Designing a minibinder against a Leptospiraceae glyoxalase family protein

This site asks a binder to cover small hydrophobic side chains while accommodating the backbone groups, glutamates and lysines around them. Alanine, valine and proline offer little surface to bury, and any polar group taken out of water needs a new partner. The target was a glyoxalase/bleomycin resistance protein/dioxygenase from Leptospiraceae, and the binder was a helical design of 85 residues.

Target sequence: MVIIETLSHINIPAKNLQKAVEFYTQFLDFEVVEESANFAVVSFDNLQLRLDTTLEPYAKVPVLSFLLDVDDFTEALQEVEQNEVAIAKGPFEVEGGESVHVVDPNGNLVELYYRED

Starting binder: PTNEERVRLFDSFLRDVQAGSEAVDAVYFQDTKDAVADVADSDPALGRELLAKAQAVFAELEQSDEFYYYVQSIVKIIEKRLAAQ

Structure prediction before any mutation:
Amino acid sequence: MVIIETLSHINIPAKNLQKAVEFYTQFLDFEVVEESANFAVVSFDNLQLRLDTTLEPYAKVPVLSFLLDVDDFTEALQEVEQNEVAIAKGPFEVEGGESVHVVDPNGNLVELYYRED
Amino acid sequence: PTNEERVRLFDSFLRDVQAGSEAVDAVYFQDTKDAVADVADSDPALGRELLAKAQAVFAELEQSDEFYYYVQSIVKIIEKRLAAQ
Repeated sequence: MVIIETLSHINIPAKNLQKAVEFYTQFLDFEVVEESANFAVVSFDNLQLRLDTTLEPYAKVPVLSFLLDVDDFTEALQEVEQNEVAIAKGPFEVEGGESVHVVDPNGNLVELYYRED
Repeated sequence: PTNEERVRLFDSFLRDVQAGSEAVDAVYFQDTKDAVADVADSDPALGRELLAKAQAVFAELEQSDEFYYYVQSIVKIIEKRLAAQ
């Protein structure tokens, strides 16, 4: 058995580093905690994303799913539209709520999940 | 890339969408979206030609189709960039 202390970070492919930082900090609720020429680290709560210019995108399935803190899923869809964020799939019903798959500026699929209860 | 190359990428993308090709993914989509946006910005007449093609493909798609939202997004970005002219 290997014992894990904590989740360190998730590596996110980010060929265009500047656009990735803008997406996660302006469209989503992350803040920058480290920046470099070849990577940046953005953080929300205990989750760190390491945006890295050298990785291949998650282009077939979303690896990340963010539970939204909204009262009405239409508010999230309005933000998606206002920020020109592309929808890859949805909105669609899931158990207990709704989901949408969006595309970040580097072609990574990201799930935005709304739970009704 | 030239507008001729951008149009070739767009044509290939729509063809692969219509074929249900496994080559279609979010990177291919995003590259195509960026390419058509650049065409609409630099050559609005050509952008209108791409819009007509995208609309024709979109008219044959239903919301349940796997690539419906990709084509919808391409239509919307071309429309937005042409309207900004």

All structures and binding effects described here came from computation, not experiment.

In the starting model, the binder's Glu22, Val24 and Asp25 lay along the target loop carrying Ala59 and Lys60. Binder helix 2 placed Ala26 and Phe29 on a hydrophobic patch around target Val103, while helix 4 met the target stretch from Glu84 to Gly90. Each round mutated the parent sequence, meaning the best binder up to that point.

Round 1, Val27→Ala/Gln30→Asn/Lys80→Arg, gave a better predicted binder and became the parent sequence. Gln30 in helix 2 had only grazed the target, whereas the shorter Asn30 rested against target Val103 and Gly107 and hydrogen bonded to the Pro105 backbone. Ala27 still touched target Pro57 but gave up Gly107. Arg80 in helix 4 stayed against target Glu84, while the salt bridge moved to Glu81. Hydrogen bonds from binder Val24 and Lys33 were lost, and the net gain could not be assigned to any one mutation.

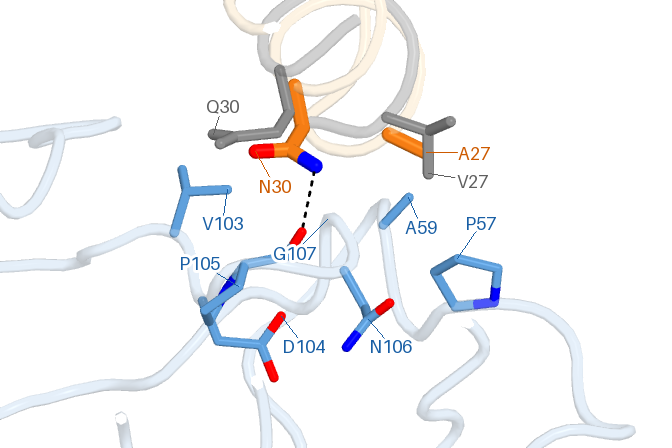
Gln30→Asn and Val27→Ala near target Pro57, Val103, Pro105 and Gly107, with old side chains in gray, new ones in orange and target residues in blue. Throughout, dashed lines are the polar contacts of just the one model drawn; the text counts only contacts that most of the models share.

Round 2, Ala26→Arg/Tyr70→Phe/Arg80→Val, ranked far worse. The variant could not be placed reliably on the target. In the parent sequence, Ala26 made a backbone hydrogen bond with target Ala59 and nestled against Val103 and Leu109, probably a poor setting for a long, charged arginine. Valine could not replace the Arg80 salt bridge, and phenylalanine removed the hydroxyl from a ring lying on target Ala88.

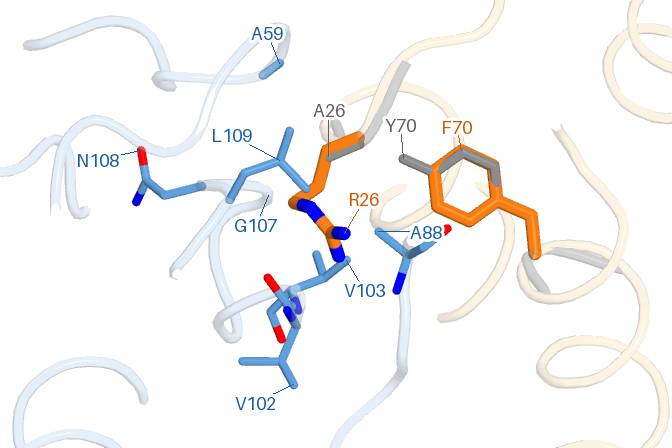
Ala26→Arg and Tyr70→Phe laid onto the earlier design's pose, near target Ala59, Ala88, Val103 and Leu109.

In round 3, Val24→Gln/Ala26→Trp/Lys76→Asn was predicted to impair binding severely. No dependable complex emerged. Val24 had only brushed target Lys60, so the likelier causes were a bulky indole in the space that held Ala26 and the loss of Lys76's salt bridge to target Glu81.

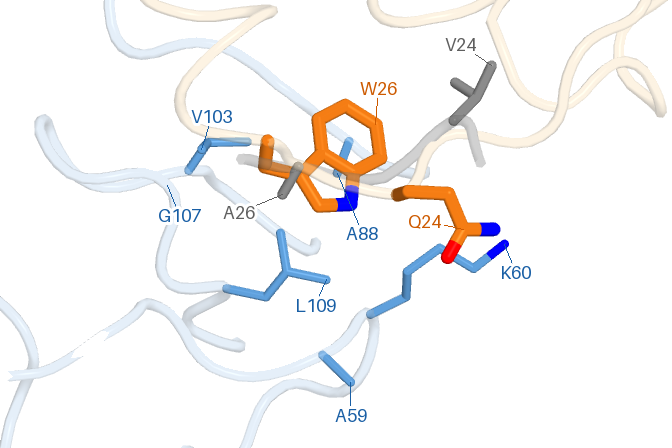
Ala26→Trp and Val24→Gln with target Ala59, Lys60, Val103 and Leu109.

Round 4, Asp34→Val, ranked better and was carried forward. Asp34, in helix 2, had made only a glancing contact with target Pro105, and the valine made no persistent contact at all. The contacts did not explain this gain.

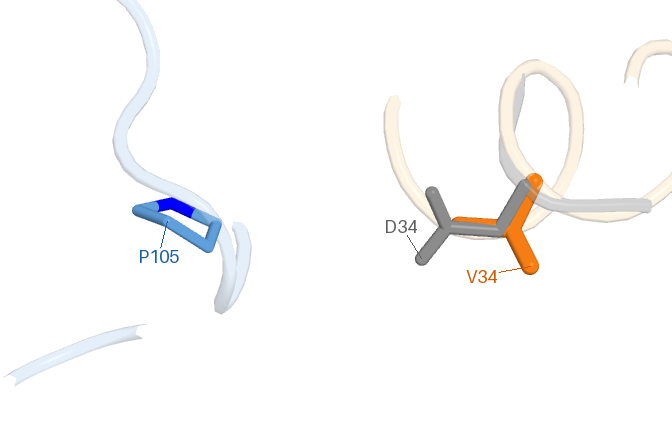
Asp34→Val beside target Pro105.

In round 5, Lys33→Tyr/Gln55→Glu was predicted to improve binding, and both mutations joined the parent sequence. Lys33 had by then scarcely reached target Ala86. Tyrosine lay against that alanine and hydrogen bonded to the backbone of target Glu84, a plausible fit for a rigid ring with a polar tip. Binder Phe29 also gained contact with target Ile87 and Ala88, while binder Tyr69 lost its contact with target Ile87 and its hydrogen bond to Gly90. Position 55, in helix 3, had no lasting contact before or after, so tyrosine was the likelier contributor, though it was not tested alone.

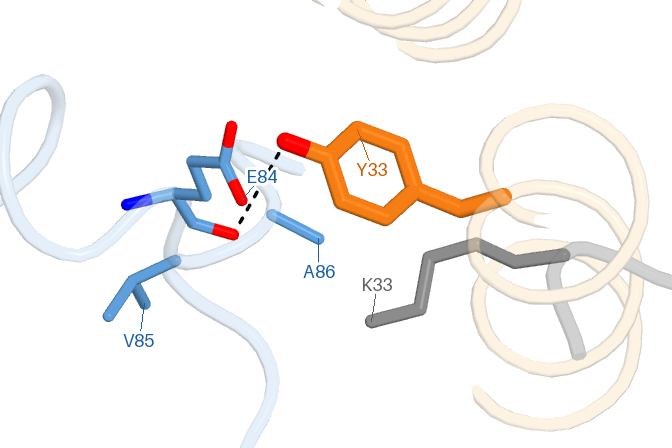
Lys33→Tyr with target Glu84, Val85 and Ala86.

Round 6, Phe29→Tyr/Tyr69→Gly, produced a far poorer predicted binder. Its position on the target was uncertain. Phe29 had covered target Ala86, Ile87, Ala88 and Val103, where an added hydroxyl might be buried without a partner. Glycine removed the ring that lay over target Lys89 and Gly90, and may also have destabilized helix 4.

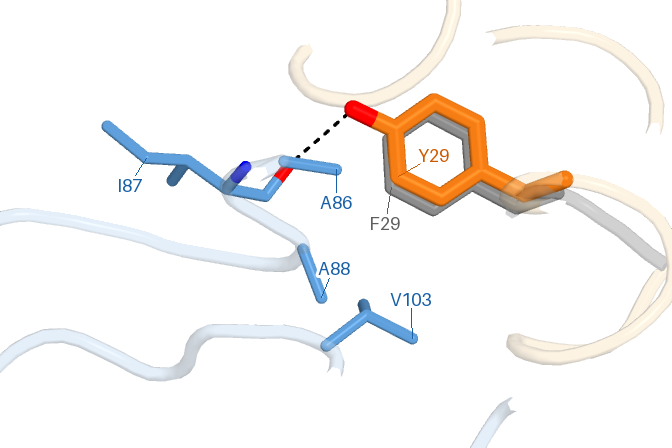
Phe29→Tyr among target Ala86, Ile87, Ala88 and Val103.

Round 7, Arg80→Lys, ranked worse. In this parent sequence, Arg80 lay against target Glu84 and formed a salt bridge with it. Lysine kept both interactions and added a salt bridge and a backbone hydrogen bond at target Glu81. Across the interface, however, binder Asp25 left target Ala59 and Lys60, and binder Ala26 lost its backbone hydrogen bond. Those distant losses may have outweighed the local gains.

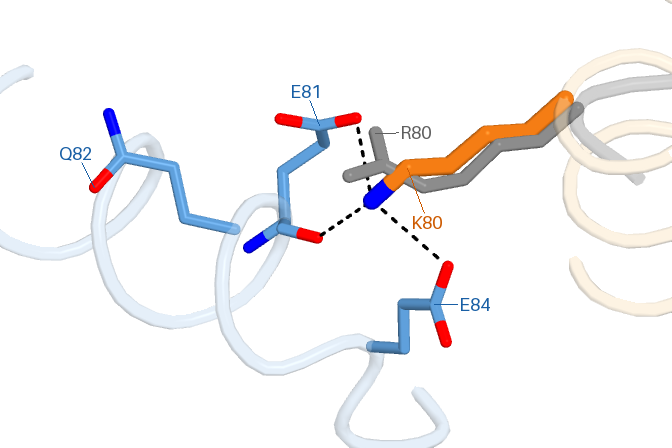
Arg80→Lys near target Glu81, Gln82 and Glu84.

In round 8, Arg15→Glu/Asn30→Leu/Ser64→Asp was predicted to impair binding. Leu30 kept asparagine's contact with target Val103 and added Pro105, but binder Asp25 lost touch with target Lys60. Positions 15 and 64 made no regular target contact in either form. Their mutations did make the binder more negative, possibly a drawback near the target's acidic residues, but the cause was not isolated.

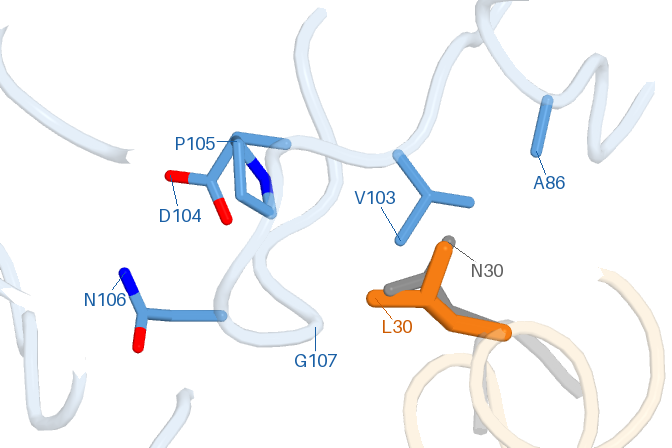
Asn30→Leu with target Ala86 and the stretch from Val103 to Gly107.

Round 9, Arg80→Ala, gave a poorer predicted binder. Alanine hardly reached target Glu84, and the salt bridge disappeared. With no other contact changes, this suggested that arginine's reach, its charge or both were useful there.

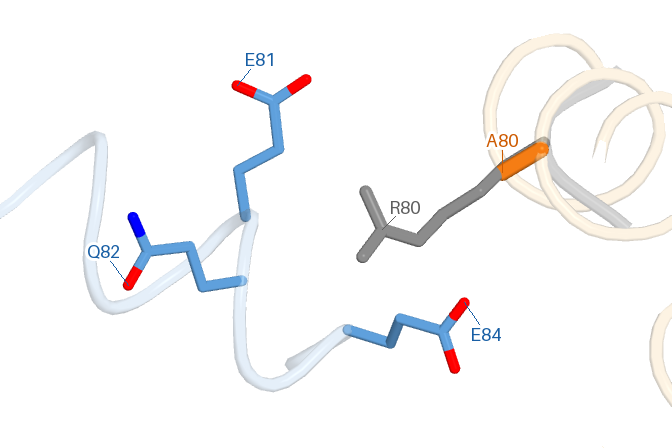
Arg80→Ala beside target Glu81, Gln82 and Glu84.

Round 10, Ser73→Ile, ranked far worse. This mutation alone left no trustworthy binding arrangement. Ser73, in helix 4, had hydrogen bonded to the backbone of target Ile87. Isoleucine has no hydroxyl and is much bulkier, so it probably both stranded a backbone group and crowded a place where the chains ran close together.

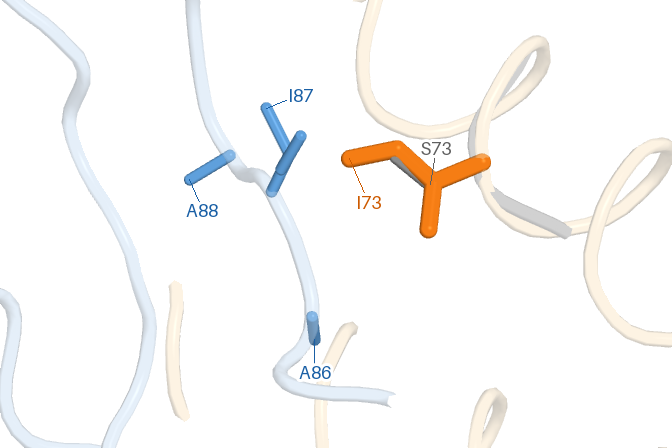
Ser73→Ile laid onto the earlier design's pose, with target Ala86, Ile87 and Ala88.

In round 11, Glu22→Leu/Phe29→Met/Tyr69→Ala was predicted to impair binding greatly. Without a credible complex, only the old contacts offered clues. Glu22 had bonded to target Lys60 through its backbone, which leucine could in principle also do. Removing both aromatic rings that covered target Ala86 through Gly90 seemed the more probable cause.

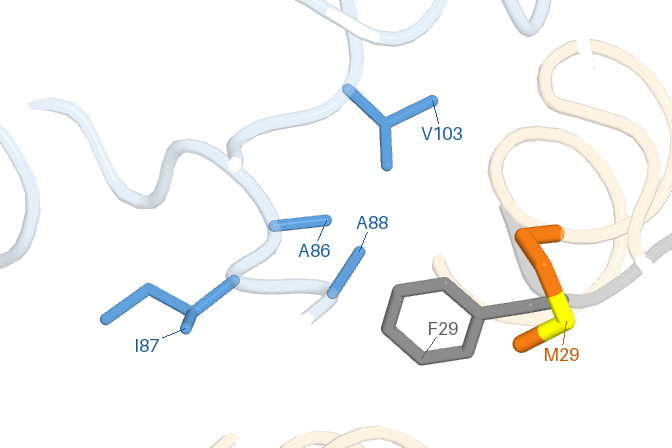
Phe29→Met superimposed on the earlier design's pose, near target Ala86, Ile87, Ala88 and Val103.

Round 12, Tyr69→Leu/Arg80→Gly, was a far poorer predicted binder. It had no well-defined placement on the target. Leucine may have covered target Lys89 and Gly90 less well than a flat ring, while glycine gave up the salt bridge to target Glu84 and could have loosened helix 4. Every variant that replaced Tyr69 fared badly, but each carried other mutations too.

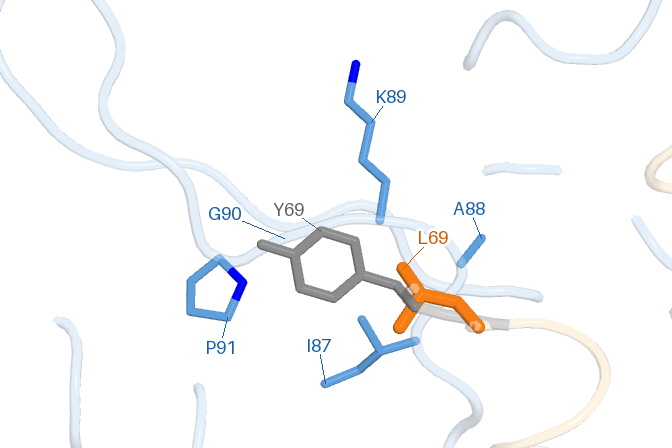
Tyr69→Leu with the target loop from Ile87 to Pro91.

Round 13, Phe29→Leu, ranked about the same, and the parent sequence was retained. Leucine held on to target Ala88 but lost Ala86, Ile87 and Val103, while binder Asn30 picked up target Gly107. The ring's broader coverage was evidently dispensable here, a reason for caution in blaming position 29 for rounds 6 and 11.

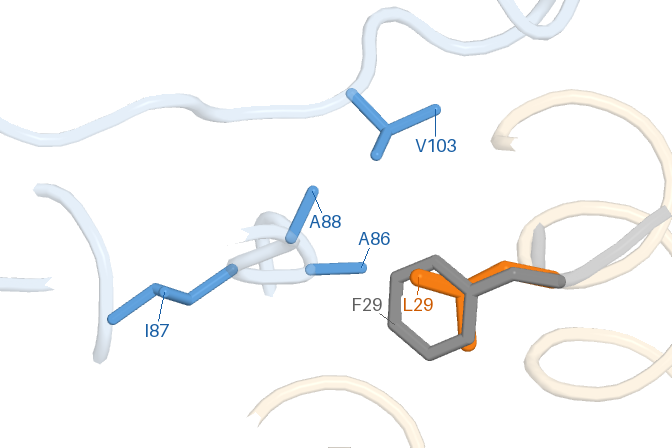
Phe29→Leu among target Ala86, Ile87, Ala88 and Val103.

In round 14, Asp25→Tyr/Phe29→Lys/Arg80→Asn ranked far worse. The modelled complex was too uncertain to interpret. Lysine put a charge where Phe29 had met hydrophobic surface, tyrosine added bulk where Asp25 had lain against target Ala59 and Lys60, and asparagine could not form a salt bridge with target Glu84. Any of these could have contributed.

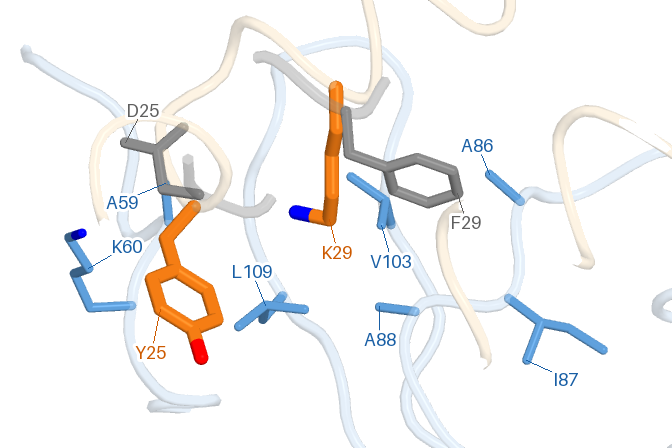
Phe29→Lys and Asp25→Tyr laid onto the earlier design's pose, with target Ala59, Lys60, Ala86, Ala88 and Val103.

Round 15, Glu22→Val/Ala26→Met, was predicted to impair binding sharply. Met26 kept target Leu109 and reached Ala88 and Gly107, but lost Val103 and Ala59, including the backbone hydrogen bond. Val22 no longer bonded to target Lys60, and binder Asp25 also came away from that target loop. The longer side chain at 26 may have pried this edge open, which would fit the arginine and tryptophan variants, although position 26 was never mutated alone.

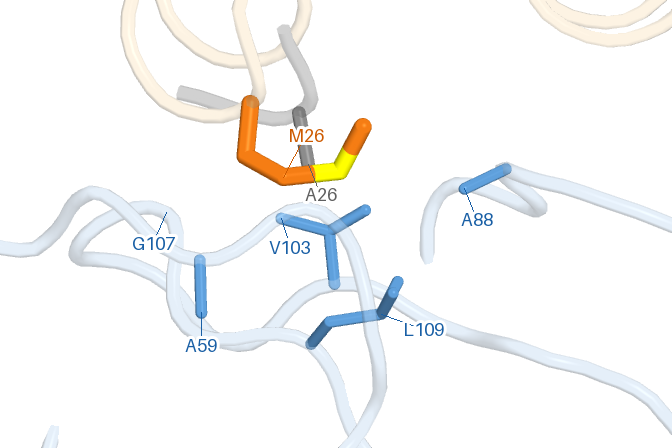
Ala26→Met near target Ala59, Ala88, Val103, Gly107 and Leu109.

Round 16, Ala27→Val/Asn30→Gln/Arg80→Lys, left predicted binding essentially unchanged and was not adopted. Val27 settled against target Pro57 and Gly107, which alanine had only skimmed, and Gln30 touched target Pro105 as well as Val103. Lys80 kept the salt bridge to target Glu84 and bonded to the Glu81 backbone. These mutations exactly reversed round 1, so that early advantage apparently depended on the rest of the sequence. Since Arg80→Lys alone ranked worse, the other two mutations may have compensated for it.

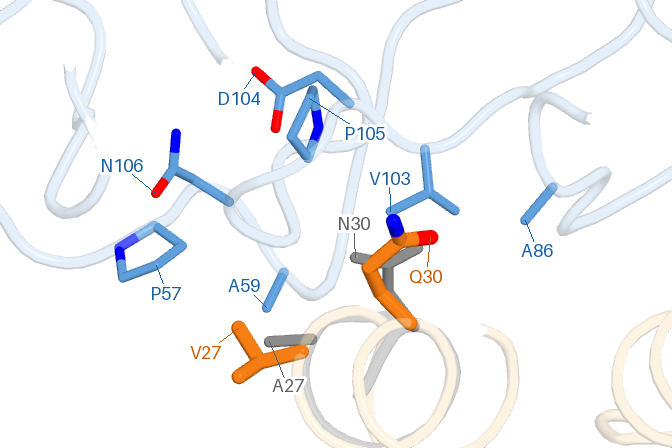
Asn30→Gln and Ala27→Val with target Pro57, Ala59, Val103 and Pro105.

Round 17, Ile77→Met, gave a poorer predicted binder. Ile77, in helix 4, had rested against target Glu84, whereas methionine found no stable contact. Binder Tyr33 lost its hydrogen bond to that glutamate's backbone, and target Ile87 and Ala88 passed from binder Phe29 to Tyr69. The compact, branched isoleucine may therefore have helped to seat both helices.

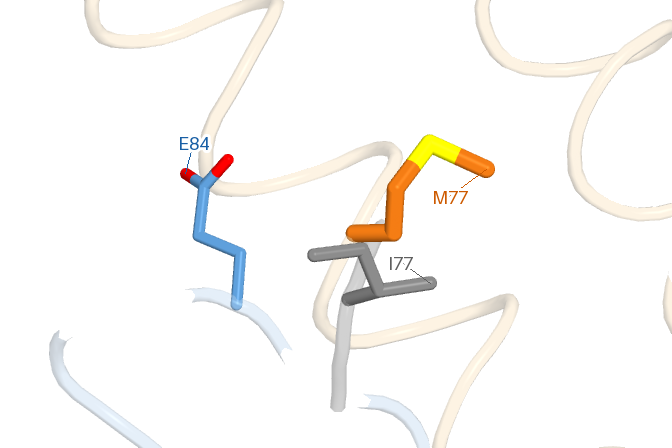
Ile77→Met beside target Glu84.

The best design overall was the parent sequence established in round 5, carrying Val27→Ala/Gln30→Asn/Lys33→Tyr/Asp34→Val/Gln55→Glu/Lys80→Arg. It ranked far better than the starting binder, and its interface was predicted with confidence.

Final binder: PTNEERVRLFDSFLRDVQAGSEAVDAAYFNDTYVAVADVADSDPALGRELLAKAEAVFAELEQSDEFYYYVQSIVKIIERRLAAQ

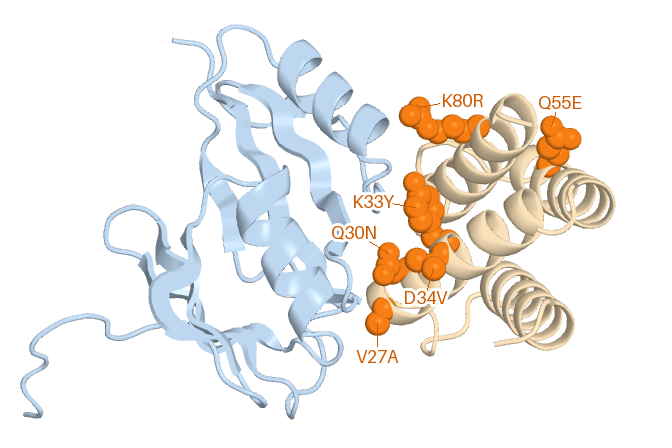
The whole final complex, with the target in pale blue, the binder in pale orange and side chains that differ from the start as orange spheres.

The predictions favored a binder that fitted closely against the target's backbone. At one edge, that meant a small Ala26 bonded to target Ala59, with binder Glu22 and Asp25 holding the same loop. In the middle, it meant a hydrophobic residue at binder position 29, either phenylalanine or leucine, and the small hydroxyl side chain of Ser73 against the backbone of target Ile87. Binder Tyr69 and Tyr70 covered target Ala88 through Gly90, though their separate worth was untested. Around target Glu84, the favored binder residues were Tyr33 for the backbone hydrogen bond, Ile77 for packing, and Arg80 for a salt bridge alongside the unmutated Arg81. Valine was preferred to aspartate at 34 without an evident contact.

The clearest changes to avoid, each predicted to impair binding on its own, were isoleucine at 73, methionine at 77, and alanine or lysine at 80. Combined mutations argued less directly against bulk at 26, a charge at 29 and loss of the ring at 69. Extra local contacts were not rewarded in variants that loosened their hold on target Ala59 and Lys60.